# Designing a nanobody against ribosomal protein bL9

The target is bL9, a protein of the large ribosomal subunit, from Bacteroidota.

Target sequence: MELILTQDVAKLGKEGEMVKVRAGYGRNFLIPQRLAVVASGSARKDFEEKIKQEGRREQKMLQEINKYVETLKSTMFKVGVKAGTSGKLFGTVTTHQLAASIKAQKNINIDRKKITIPEEVKTIGTYTANVDLHKDVSVTINFEVIAE

Starting nanobody: QVQLVESGGGSVQAGGSLRLSCAASGQTFSIRQFGWFRQAPGKEREGVAALNRSTGTTYYADSVKGRFTVSLDNAKNTVYLQMNSLKPEDTALYYCAAARTISEDLNDQEAMNYWGQGTQVTVSA

The site spans the target's K11–K14 loop, the strand from E17 to V21, and a helical face running from R44 to L62. Numbering is sequential along each chain, not an antibody scheme. All structures and binding effects here are predicted and could be wrong.

Each trial alters the running best, initially the starting nanobody, and is compared with it. Changes are always in the binder, and the target's residues are identified as such.

## Trial 1

Q: What follows from N to E at position 52, in CDR2?

A: The modelled interaction gets weaker, and the change is dropped. N52 hydrogen-bonds to the backbone of target L12, whereas the E52 variant cannot be placed on the target with confidence. Glutamate is longer, charged and normally unable to donate a hydrogen bond, so it may be a poor substitute beside this loop.

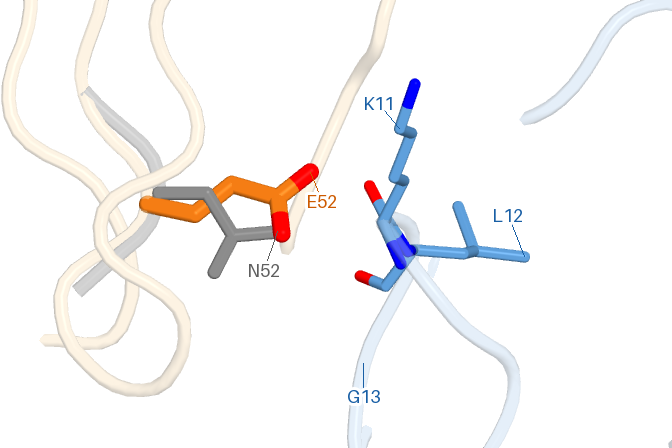
N to E at position 52 near target K11, L12 and G13, with the variant laid onto the earlier pose (old side chain gray, new one orange, target residues blue). Dashes in these pictures mark polar contacts in a single prediction; the description keeps to bonds found in a majority of the models.

## Trial 2

Q: What does T to I at position 101, in CDR3, do?

A: It strengthens the modelled interaction, and I101 enters the running best. T101 rests against target M18 and V19; isoleucine keeps M18 and trades V19 for target F47. Methionine and phenylalanine offer a greasy surface, which probably suits a hydrocarbon side chain better than threonine's hydroxyl.

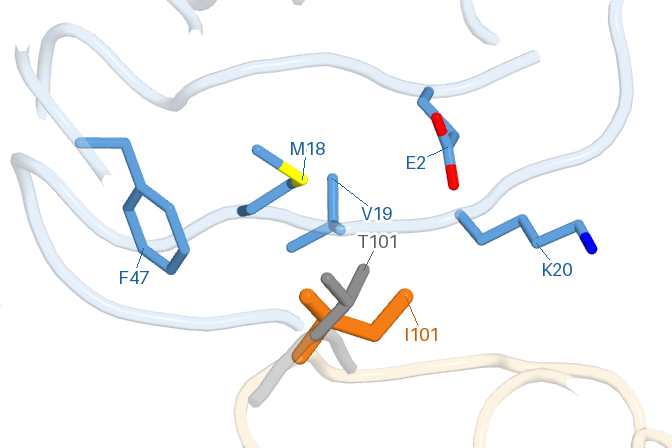
T to I at position 101, with target M18, V19 and F47.

## Trial 3

Q: How does the design fare with R to Y at position 32, in CDR1, plus N to S at position 52?

A: The modelled interaction becomes much weaker, so neither is kept. R32 forms salt bridges with target E17 and E54, and N52 bonds to the backbone of target L12. The variant has no reliable pose. Tyrosine lacks the positive charge and serine may be too short to reach the loop, but their effects cannot be separated.

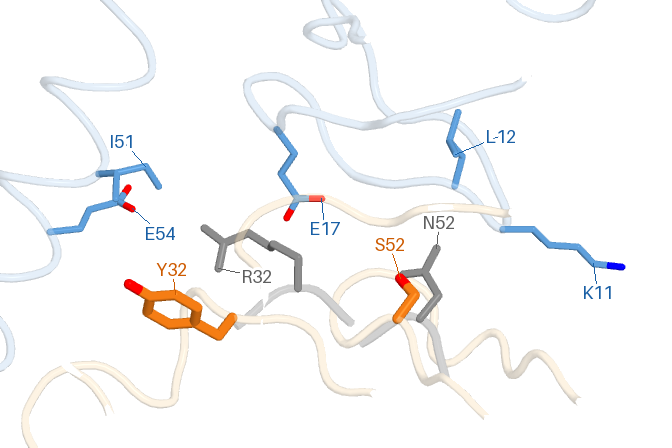
R to Y at position 32 and N to S at position 52, with target L12, E17 and E54.

## Trial 4

Q: What is the effect of F to Y at position 29, in CDR1?

A: The modelled interaction stays about the same, and F29 remains. Both rings lie against target E54, G55 and E58, suggesting that the added hydroxyl matters little. Binder T57 gains a hydrogen bond to the backbone of target K11, with no evident benefit.

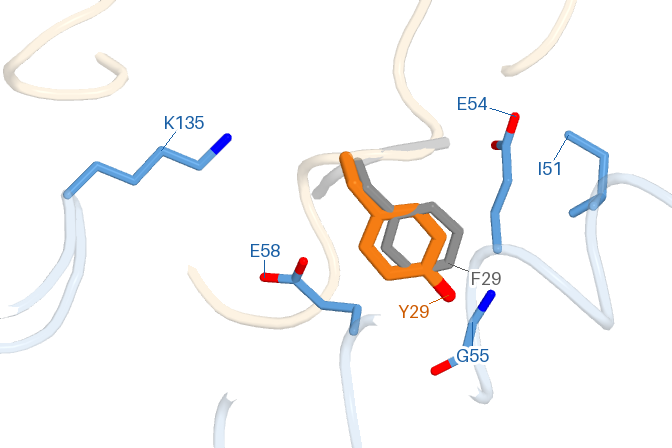
F to Y at position 29, with target E54, G55 and E58.

## Trial 5

Q: What happens with S to R at position 30, in CDR1, together with I to Y at position 101?

A: A much weaker modelled interaction results, and both are discarded. In the running best, S30 just grazes target I51, while I101 sits against target M18 and F47. The variant's placement is too uncertain to read contacts from. Both replacements are bulkier, so crowding at either position is plausible.

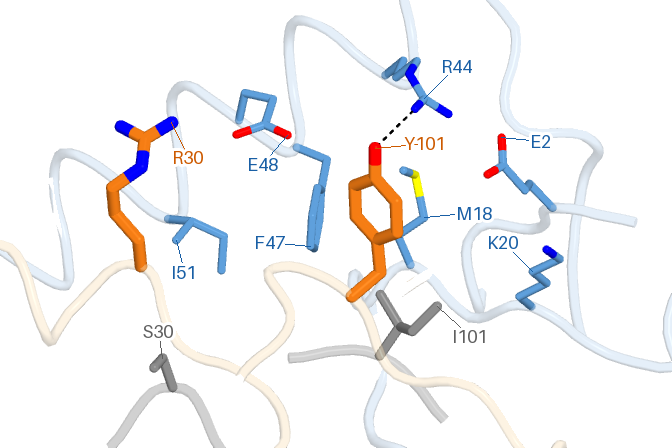
S to R at position 30 and I to Y at position 101, with target M18, F47 and I51.

## Trial 6

Q: How does S to Y at position 54, in CDR2, turn out?

A: The modelled interaction weakens, so S54 stays. Serine hydrogen-bonds to target E17, while tyrosine merely leans on it. Binder R32 also ends up near the like charge of target K50. The short serine seems to hold its hydroxyl at the right distance for the carboxylate, which the long ring does not reproduce.

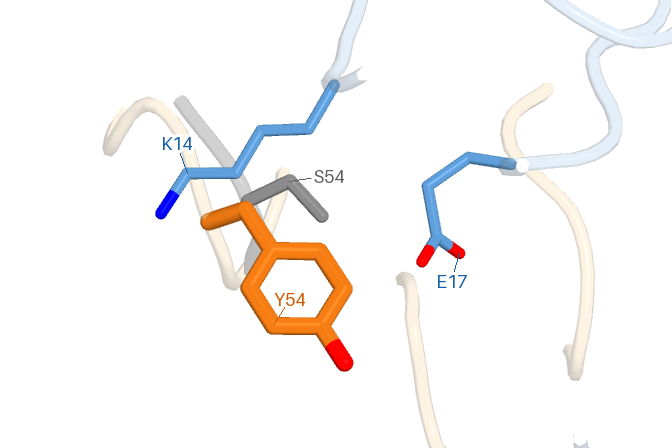
S to Y at position 54, with target K14 and E17.

## Trial 7

Q: What comes of D to T at position 108, in CDR3?

A: This gives a weaker modelled interaction and is not carried forward. D108 lies against target K20 and forms a salt bridge with it, but T108 makes no lasting contact. Since threonine is polar but neutral, the lysine probably needs a negatively charged partner.

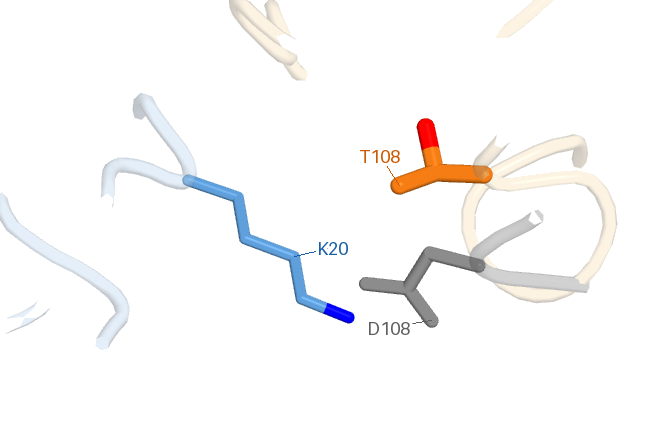
D to T at position 108, with target K20.

## Trial 8

Q: What about N to L at position 52 combined with I to F at position 101?

A: The modelled interaction gets far weaker, leaving the running best as it is. No dependable pose emerges. Leucine's side chain cannot make N52's hydrogen bond to target L12, and phenylalanine may be too large for I101's place by target M18 and F47. Either or both could be responsible.

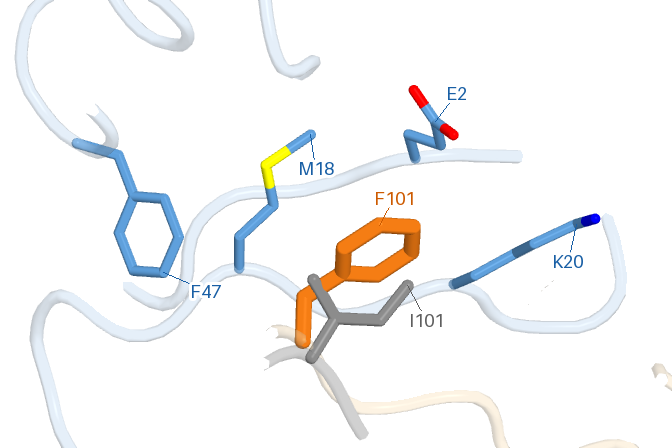
I to F at position 101, with target M18, K20 and F47.

## Trial 9

Q: What does F to M at position 29 do?

A: It leaves the modelled interaction roughly unchanged, and F29 is retained. The ring covers target E54, G55 and E58; M29 keeps only E58, adding a hydrogen bond through its own backbone. Binder Q27 gains contact with target G55 and a bond to target Q59, and binder T57 bonds to the backbone of target K11. These gains may offset the lost packing.

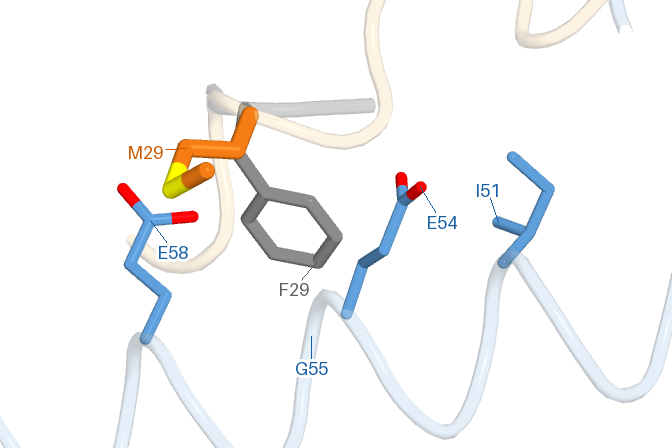
F to M at position 29, with target E54, G55 and E58.

## Trial 10

Q: What follows from S to I at position 30 along with I to T at position 102, in CDR3?

A: Together they weaken the modelled interaction, and neither is adopted. Position 30 only brushes target I51 either way. I102 makes backbone-to-backbone hydrogen bonds with target M18 and K20 and rests on target V19; T102 retains only the K20 bond. New contacts from binder T57 and Y59 to target K11 do not make up the difference. Isoleucine may help seat CDR3 along the strand, though this pair does not isolate its role.

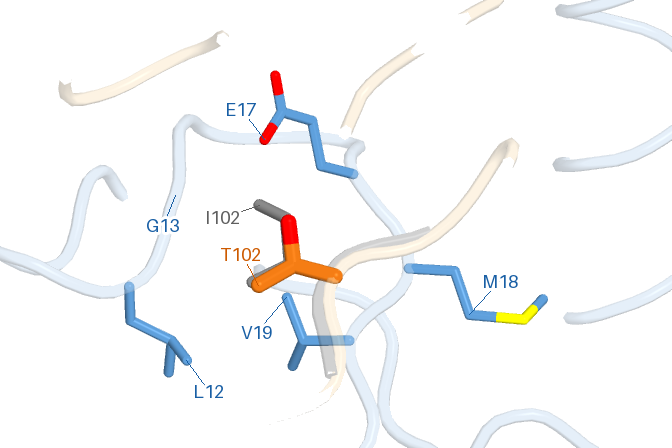
I to T at position 102, with target M18 and V19.

## Trial 11

Q: How does the design respond to T to V at position 55, in CDR2?

A: The modelled interaction gets stronger, and V55 joins I101 in the running best. T55 touches target K11 and L12. Valine extends this to target G13, and binder T57 gains a hydrogen bond to the backbone of target K11. Replacing a hydroxyl with a methyl group preserves the shape and probably lets the side chain settle more closely against the loop.

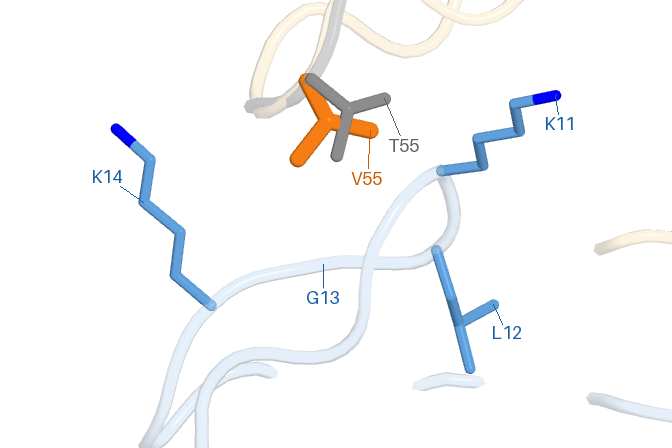
T to V at position 55, with target K11, L12 and G13.

## Trial 12

Q: What happens with Q to G at position 27, in CDR1, and D to L at position 108?

A: The modelled interaction is weaker, and both are set aside. Q27's hydrogen bond to target Q59 disappears, as do D108's packing and salt bridge with target K20. Neither replacement keeps a stable contact. Losing the charge fits trial 7, but the share due to glycine is unknown.

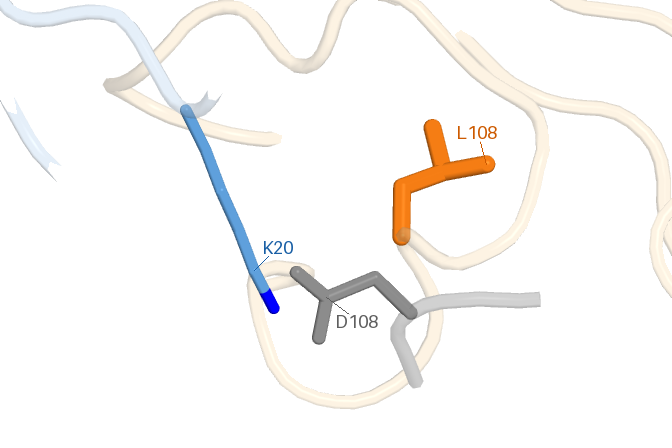
D to L at position 108, with target K20.

## Trial 13

Q: What is the effect of R to Y at position 100 with S to T at position 103, both in CDR3?

A: The pair makes the modelled interaction stronger, and both are carried forward. R100 hardly reaches target F47, whereas Y100 lies across target E48, I51 and K52. Position 103 only skims target K20 before and after.

Binder Q27 gains a hydrogen bond to the backbone of target K52 and contacts with target G55 and R56. Binder F29 and R32 lose their contacts with target E54, and binder R53 no longer sits near the like charge of target K135. A broad ring covering the helix is an appealing explanation, but neither change is tested alone.

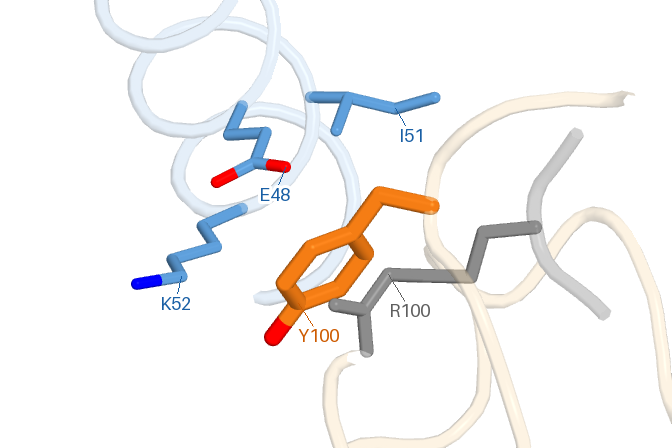
R to Y at position 100, with target E48, I51 and K52.

## Trial 14

Q: How does V to D at position 55 fare?

A: It weakens the modelled interaction, so V55 stays. Aspartate hydrogen-bonds to the backbone of target K11 but gives up valine's packing on target K11, L12 and G13. Binder T57 also loses its bond to that backbone. Taken with trial 11, this suggests that nonpolar contact matters more here than a charge, despite the nearby lysine.

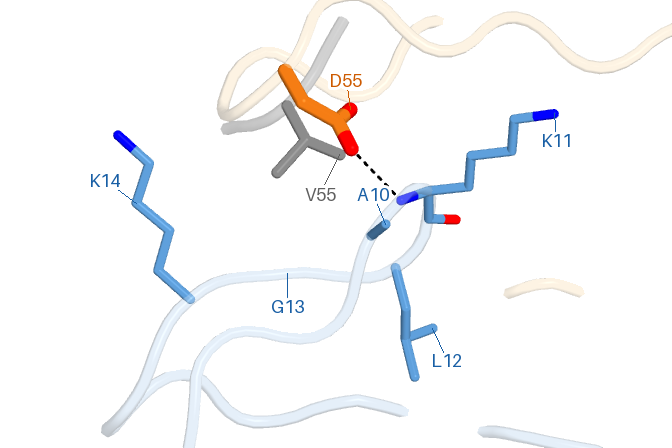
V to D at position 55, with target K11, L12 and G13.

## Trial 15

Q: What comes of G to A at position 26, in CDR1?

A: The modelled interaction holds about level, and G26 remains. Glycine has only a glancing contact with target Q59, and alanine with target E58 and L62. Binder Q27 loses its contacts with target K52 and R56, and binder E110 its backbone bond to target R44. The contacts do not explain why these losses cost so little.

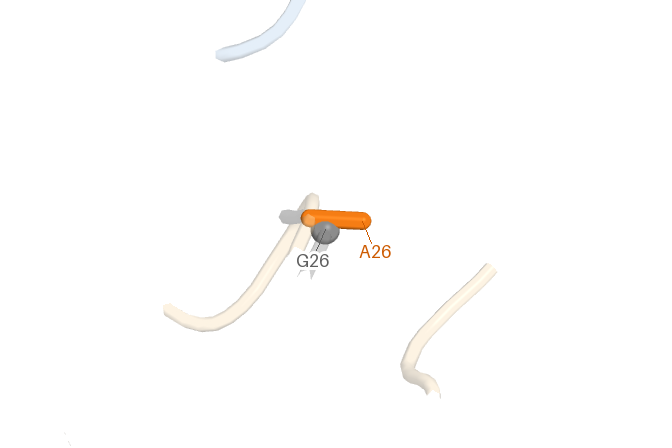
G to A at position 26, with the old binder laid onto the new pose and no target residue close enough to draw.

## Trial 16

Q: What does S to V at position 30 do?

A: The modelled interaction gets weaker, and S30 is kept. In the present running best, serine both touches target I51 and hydrogen-bonds to its backbone; valine only touches it. Binder Q27, F29 and R32 lose contacts with target K52, Q59 and I51 respectively, although R32 regains its salt bridge to target E54. The small hydroxyl probably helps position CDR1 on the helix.

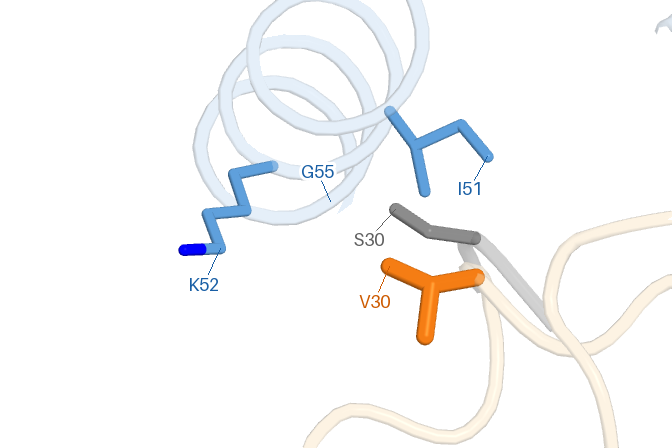
S to V at position 30, with target I51, K52 and G55.

## Trial 17

Q: What happens with F to Y at position 29 in the present running best?

A: There is little difference in the modelled interaction, so F29 stays. It now rests on target G55, E58, Q59 and L62, and tyrosine keeps all but G55. As in trial 4, the hydroxyl appears to offer nothing extra.

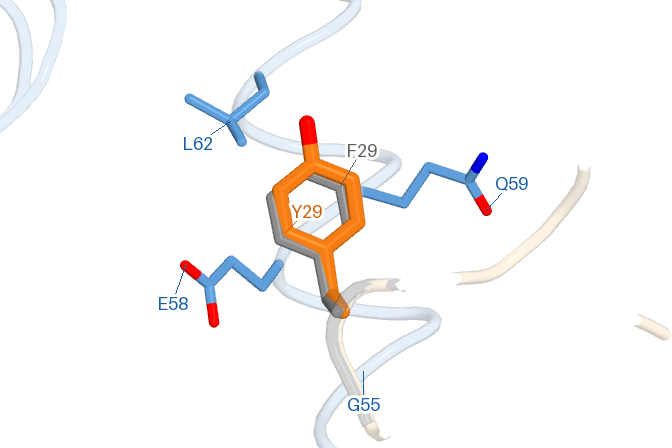
F to Y at position 29, with target G55, E58, Q59 and L62.

## The overall best

The best design comes from trial 13 and differs from the start by V55, Y100, I101 and T103. Its modelled interaction is much stronger than the starting nanobody's, and its predicted interface is moderately confident.

Final sequence: QVQLVESGGGSVQAGGSLRLSCAASGQTFSIRQFGWFRQAPGKEREGVAALNRSVGTTYYADSVKGRFTVSLDNAKNTVYLQMNSLKPEDTALYYCAAAYIITEDLNDQEAMNYWGQGTQVTVSA

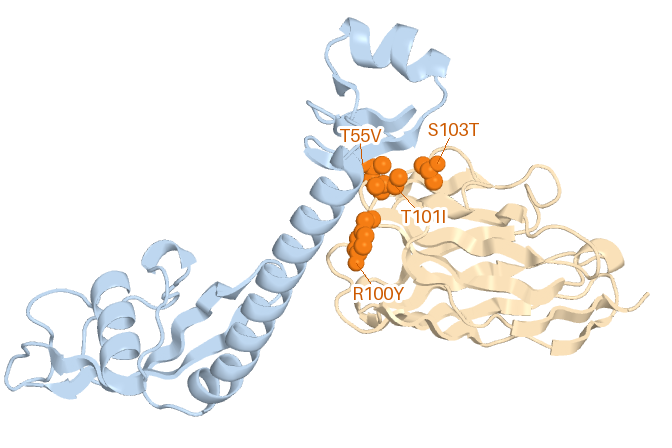
The whole final complex, with the target pale blue, the binder pale orange and side chains that differ from the start as orange spheres.

## What this target wants from a binder

Along the target's strand, the predictions favor CDR3 backbone pairing through I102 and E104, isoleucine at 101 against target M18 and F47, and an acid at 108 for target K20. Target E17 is met by the positive charge of binder R32 and the short hydroxyl of binder S54.

At the target's loop, they favor asparagine at 52 for backbone hydrogen bonding and a compact nonpolar valine at 55. On the helix, they favor serine at 30 and Y100, the latter tested only alongside T103. Binder Q27 and F29 extend this contact, with position 29 also accepting tyrosine or methionine.

The predictions argue against an acid at 52 or 55, tyrosine at 54, valine at 30 and a neutral residue at 108. Aromatic rings at 101 and replacements for Q27, R32 or I102 also look risky, though that evidence comes only from paired changes.